Substitutions in a minibinder against an HPt domain-containing protein

The target is an HPt domain-containing protein from Alphaproteobacteria.

Target sequence: MSVVRRFYPEVSLRDLIGEPGGIKIGAALEQASANIEMMRDDGMAAIDAKIAKLQSLTANDNLDDLASCYPISDEIFAEAGAFGLTEVSRVAHSLCSLLSAESLLLVPRQAVRVHLEAMVALRSAAISNSPALRTAVLAELTRLSARFAT

Starting binder sequence: SDELKELKKAFAEKAEKLEEAESEEEAEEIIEEIEEILDEIEDYLAEEENINVEKIKEGLSKLIKAAKEEVDLGDKEAVSLLSKLLVAIVKAL

In silico complex, binder last:
Amino acid sequence: MSVVRRFYPEVSLRDLIGEPGGIKIGAALEQASANIEMMRDDGMAAIDAKIAKLQSLTANDNLDDLASCYPISDEIFAEAGAFGLTEVSRVAHSLCSLLSAESLLLVPRQAVRVHLEAMVALRSAAISNSPALRTAVLAELTRLSARFAT
Amino acid sequence: SDELKELKKAFAEKAEKLEEAESEEEAEEIIEEIEEILDEIEDYLAEEENINVEKIKEGLSKLIKAAKEEVDLGDKEAVSLLSKLLVAIVKAL
Repeated sequence: MSVVRRFYPEVSLRDLIGEPGGIKIGAALEQASANIEMMRDDGMAAIDAKIAKLQSLTANDNLDDLASCYPISDEIFAEAGAFGLTEVSRVAHSLCSLLSAESLLLVPRQAVRVHLEAMVALRSAAISNSPALRTAVLAELTRLSARFAT
Repeated sequence: SDELKELKKAFAEKAEKLEEAESEEEAEEIIEEIEEILDEIEDYLAEEENINVEKIKEGLSKLIKAAKEEVDLGDKEAVSLLSKLLVAIVKAL
């Protein structure tokens, strides 16, 4: 009976060892850290661009532009969550719920504005570096959203 | 009520001036004026009978207090973001 081995040790060991010497391992770790930081920077820039797009789409009373905000906010919800931006993700999810109204004519534009200004504030290091401020912003948004749901 | 609408307008106008503040001391004075207007708004909101509105006002007061304690009021970008957030919230009341 042949057990299918999940390993090819010699090949795997060569891959793990690479070239002799810890200097190559150290350089690889520094390269990986730089690559992760660039991916985070790109992710943050993408989120900020989407927030700016939402601001542009809501600067007027066009209902088609407002309808276009839902998929963008849904992307922010997912992407912010992936990067651990919990408060931004929750605000984006709340905006998705607001934009899911049966008719976009019934969506309170002031509620949309509060969501966008909250996202911008929560993305600014000057405000978001304070856990107390992040908590206060999210709590106030939650209370306002409850008012608009009724 | 027309009085509440005027108080909301006064709040929004003062919060907009926060964006134009030239110093930390000026920003603090404007925030204190905003707090005074919010206290006046409280009298009228209590007659609205909507419990969520009173909770929103209470949360707004806590947000302003946290901002006074945590935001560098000499940082013009931070003050501008705070101003826009406060204006949006009060207009949604």

None of these binders was made or assayed, so every structure and every effect on binding is a computed prediction.

The first mutant, A67P/L85I, used the starting binder as its template. In helix 3, A67 only grazed target L133, while L85 in helix 4 rested against target E117 and A118. The pair was predicted to be strongly deleterious and was discarded. No reliable binding pose emerged. Proline lacks the backbone NH needed for helical hydrogen bonding and may have distorted helix 3, although the branching of isoleucine close to the backbone could also have fitted poorly.

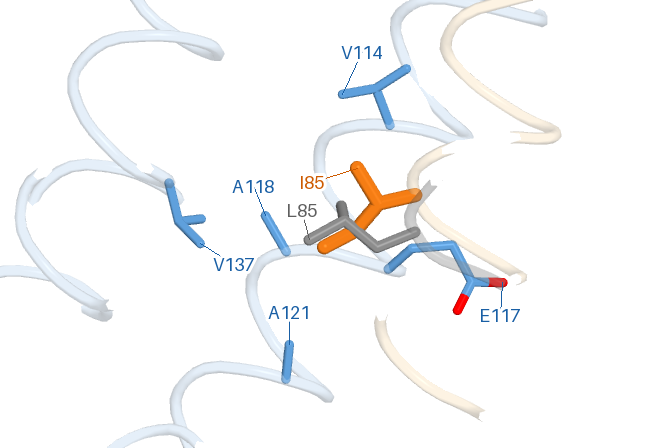
L85I laid onto the template's pose near target V114, E117, A118, A121 and V137, with the old side chain gray, the new one orange and target residues blue. Here and below, any dashes link polar atoms that lie close in one sampled model; some don't hold up in repeat predictions, and the text doesn't count them.

G74L replaced a loop glycine that had no consistent contact with the target. It was expected to enhance affinity, and the mutant became the template. L74 did not engage the target either. Elsewhere, binder L60, L85 and A92 gained packing against target E140, V137 and L144, respectively, while V53, L81 and I89 lost theirs against R147, I127 and L144. The effect was probably indirect, with a less flexible loop perhaps changing how the helices sat.

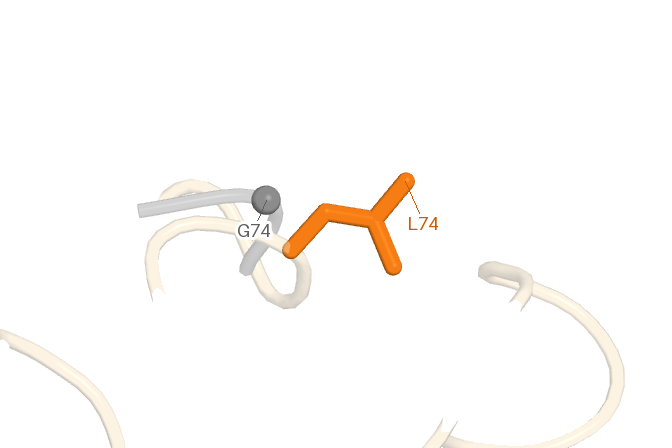
G74L, with no target residue near enough to draw.

N50R/A92V altered a loop asparagine that brushed target R147 and a helix 4 alanine seated against target Q110, L144 and F148. Predicted affinity fell sharply, so neither substitution was kept. V92 retained those neighbors and added a backbone hydrogen bond to R147, but R50 made no lasting contact and binder L60 stopped packing against E140. Valine may have been too bulky for its site, or the new arginine may have been repelled by R147.

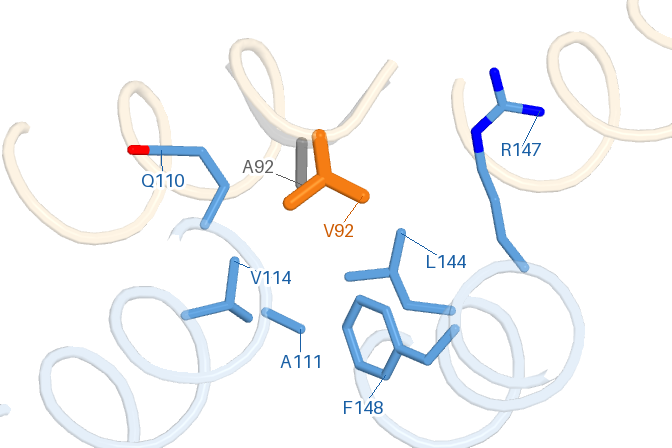
A92V beside target Q110, V114, L144, R147 and F148.

K55E/A92E changed the same alanine along with K55, a helix 3 residue in marginal contact with target E140 and R143. This mutant was expected to reduce affinity severely and was dropped. It could not be placed on the target with confidence. Burying a carboxylate against L144 and F148 would be costly, which makes A92E a plausible cause, though the charge reversal at 55 may have contributed.

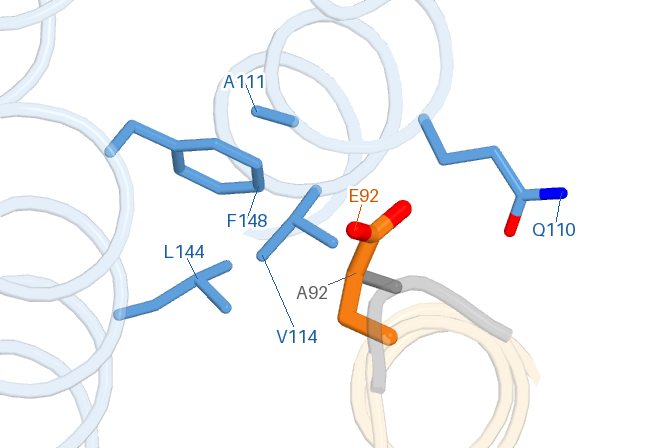
A92E beside target Q110, A111, V114, L144 and F148.

In D75R/K91R, both original residues were peripheral: D75, in a loop, skimmed target A126, and K91, in helix 4, skimmed target Q110. The prediction was strongly deleterious, and the template stayed unchanged. No dependable pose was found, and the loss of such faint contacts does not explain why.

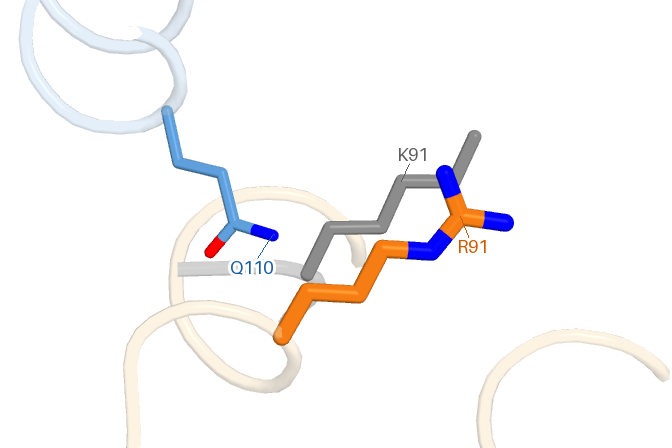
K91R near target Q110.

A88V/A92V enlarged two alanines on the same face of helix 4. A88 lay against target R113 and V114, and A92 against Q110, L144 and F148. A large loss of affinity was predicted, and the pair was rejected. The mutant had no convincing pose. Alanine lets helices approach closely, whereas valine is bulkier and less favorable in a helix. Both mutants containing V92 had fared badly, suggesting limited room there, although neither tested it alone.

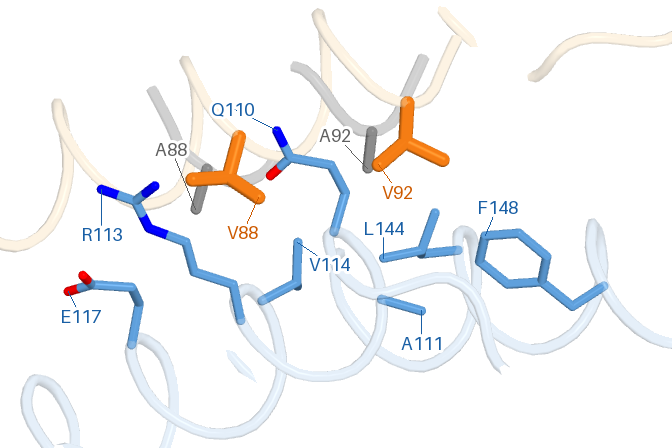
A88V and A92V facing target Q110, R113, V114, E117, L144 and F148.

I51L/I56V made two conservative substitutions in helix 3. I51 had no regular target contact, while I56 nestled against target R143, L144 and R147. The combination was predicted to be beneficial and was carried forward. L51 stayed off the interface, and V56 still met R143 and L144 but no longer R147. Binder E70 gained a hydrogen bond to target S130, while L60 and A66 lost packing against E140 and L133. A shorter side chain at 56 may have let the helix settle differently, but this mutant could not separate the two substitutions.

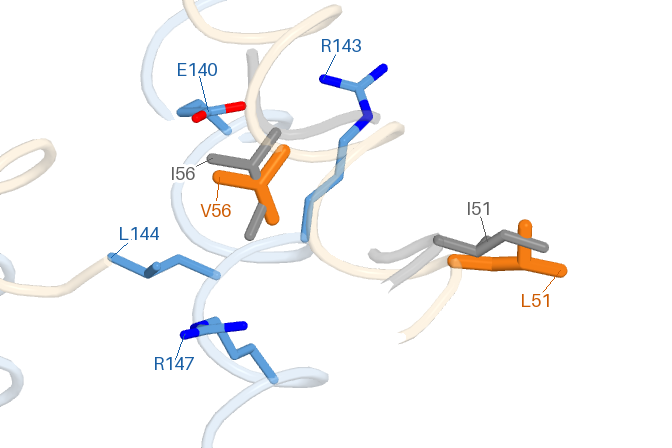
I51L/I56V, shown with target E140, R143, L144 and R147.

E49K/K91I reversed the charge of a loop residue that stood clear of the target and replaced K91, which by then leaned on target Q110. It was expected to reduce affinity greatly and was set aside. No credible pose remained. Isoleucine may have suited the polar Q110 poorly, and the added positive charge at 49 may have been unfavorable near the target's arginines.

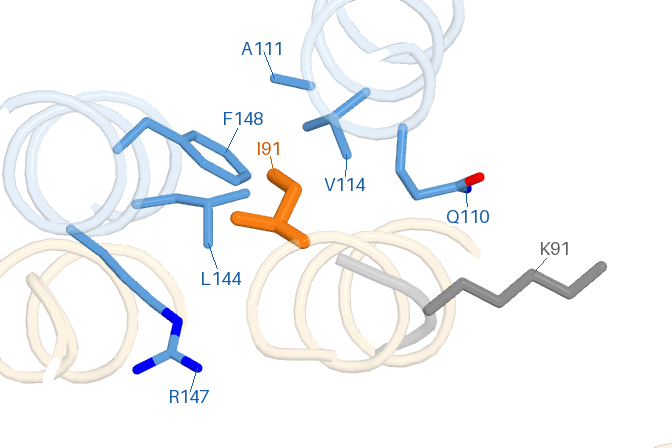
K91I laid onto the template's pose, with target Q110, V114, L144, R147 and F148.

K55R/L63H involved two helix 3 residues: K55, at the fringe of target R143, and L63, which sat against target A136. The predicted effect was strongly deleterious, so the template was retained. Again the binder had no trustworthy pose. Histidine put a polar ring where leucine had faced a hydrophobic patch, a likely mismatch. K55R preserved the charge, but its share of the loss was unknown.

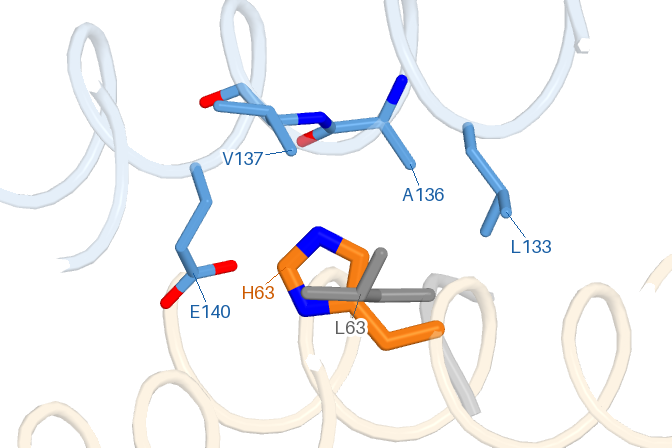
L63H opposite target L133, A136, V137 and E140.

L51I/A66V restored the original isoleucine at 51, still away from the target, and enlarged A66, which scarcely reached target L133. This pair was expected to enhance affinity and became the new template. I51 remained out of contact, while V66 packed against both A132 and L133. Valine probably filled space that alanine had left open on this nonpolar surface, though the reversion could also have helped.

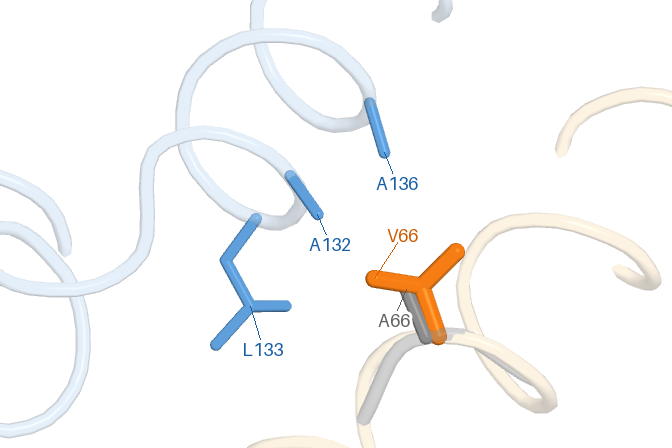
A66V beside target A132, L133 and A136.

N52S/L81K replaced N52, which lay along target R147, and L81, which covered target A121. The mutant was predicted to be highly deleterious and was not kept. Neither new residue held a contact, and the binder shifted on the target. Binder E70 lost its packing against A132, and A92 its backbone hydrogen bond to R147. Lysine was probably a poor partner for the nonpolar A121, and serine may have given R147 less support.

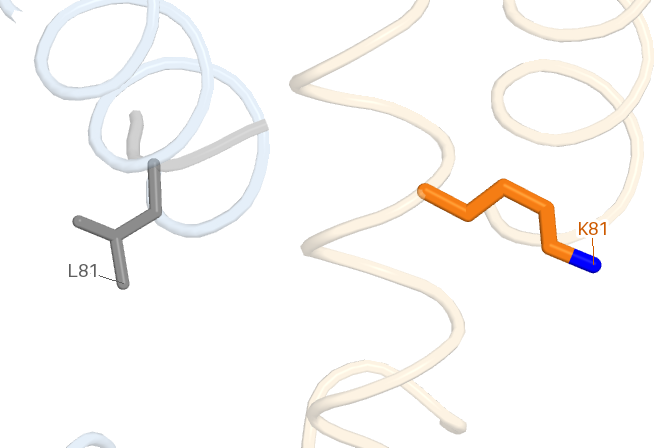
L81K, with the old binder laid onto the new pose and no target residue near enough to draw.

N50D/N52S paired the same replacement of N52, a neighbor of target R147, with a substitution at N50, which then had no stable contact. It was expected to reduce affinity and was abandoned. D50 did form a salt bridge with R147, and S52 a hydrogen bond, but the backbone bond from binder A92 to R147 disappeared, as in the other S52 mutant. Exposed polar interactions compete with water, and these may not have repaid the loss of the arginine's earlier contacts.

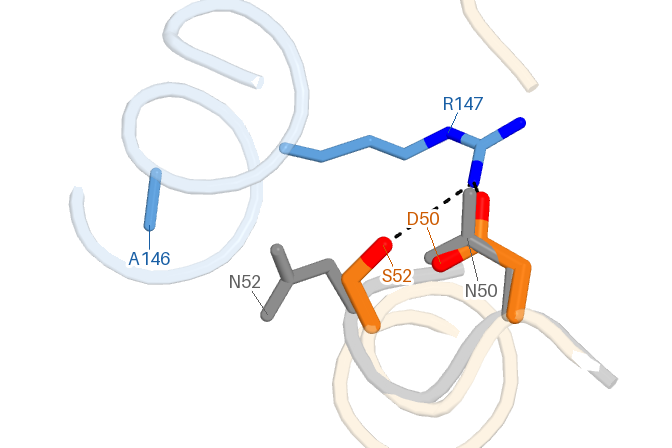
N50D and N52S near target A146 and R147.

V53A/K91D shortened V53, which packed against target R147, and reversed the charge of K91, next to target Q110. The prediction was beneficial, and both substitutions entered the template. A53 still reached R147, D91 only brushed Q110, and binder E70 lost its packing against A132. These contacts do not account for the gain. Alanine may have stabilized helix 3, or aspartate may have complemented nearby target arginines, consistent with the poor showing of mutants carrying R91 or I91.

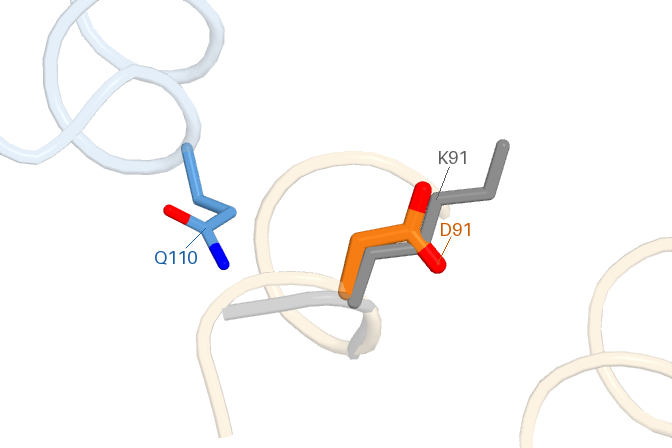
K91D near target Q110.

V56I returned isoleucine to a position where valine was in contact with target R143 and R147. On its own, this substitution was predicted to be deleterious, so valine stayed. I56 added contact with L144, as did binder I89, and N50 gained a hydrogen bond to R147. However, N52 and A53 both came away from R147. The extra carbon probably crowded the start of helix 3, which agreed with the earlier predicted benefit of I51L/I56V.

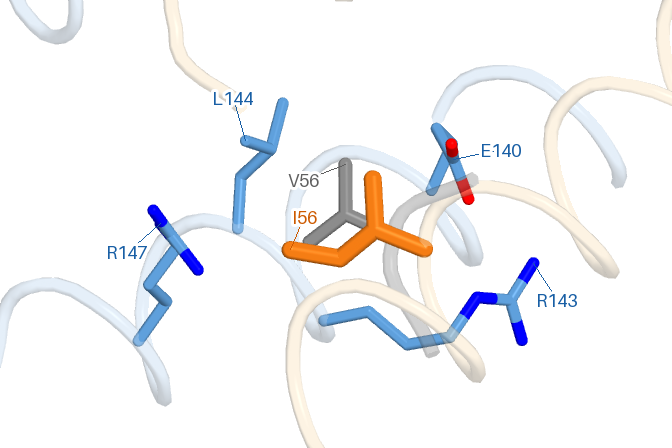
V56I among target E140, R143, L144 and R147.

L60N/I89V changed L60, whose backbone hydrogen-bonded to target E140, and I89, which packed against target V114 and E140. A steep drop in affinity was expected, and the mutant was rejected. N60 had no persistent contact, and V89 kept only V114. Binder E42 formed a salt bridge with R143, the G59 backbone bonded to R143, and S61 bonded to E140, but N52 and A53 left R147 and V56 left R143. The new polar contacts apparently could not make up for the lost packing.

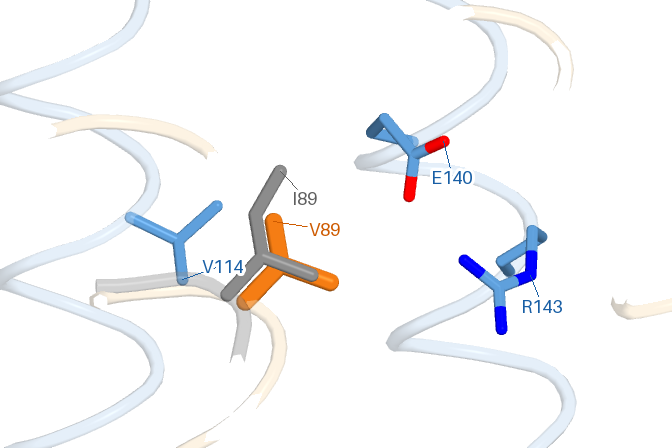
I89V near target V114, E140 and R143.

The best design overall was the template established by V53A/K91D. It carried V53A/I56V/A66V/G74L/K91D relative to the start, had a confidently modelled interface, and was predicted to bind far better than the starting binder.

Final binder sequence: SDELKELKKAFAEKAEKLEEAESEEEAEEIIEEIEEILDEIEDYLAEEENINAEKVKEGLSKLIKVAKEEVDLLDKEAVSLLSKLLVAIVDAL

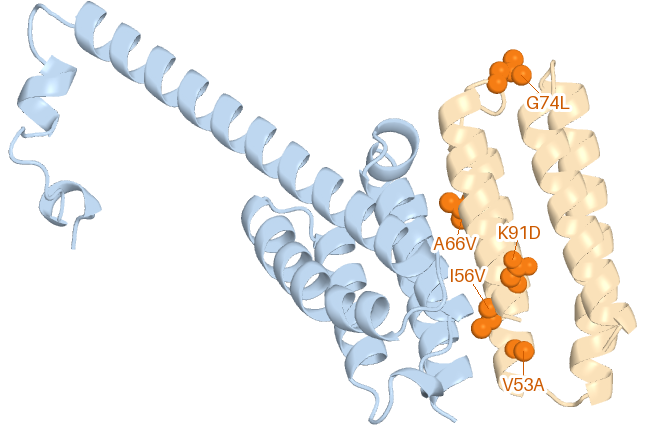
The final complex, with the target pale blue, the binder pale orange and side chains that differ from the start as orange spheres.

Against this target, the predictions favored closely fitted, mostly nonpolar side chains on binder helices 3 and 4. On helix 3, N52, A53 and V56 lay against target R147, with valine preferred over isoleucine at 56. Leucines at 60 and 63 met E140 and A136, V66 covered A132 and L133, and the polar E70 hydrogen-bonded to S130. On helix 4, L85 and I89 supplied larger hydrophobic groups against A118, V137 and V114, while alanines at 88 and 92 allowed a close approach to R113, V114, Q110 and F148. The backbones of A92 and L93 bonded to R147. At the margins, the favored design had leucine at 74 and aspartate at 91.

The predictions argued against proline within helix 3, larger side chains at 88 and 92, polar or charged residues at 60, 63, 81 and 92, and serine at 52. Those warnings all came from paired substitutions and are therefore tentative. New salt bridges or hydrogen bonds brought no predicted gain in the mutants that also lost the packing of binder position 52 against target R147.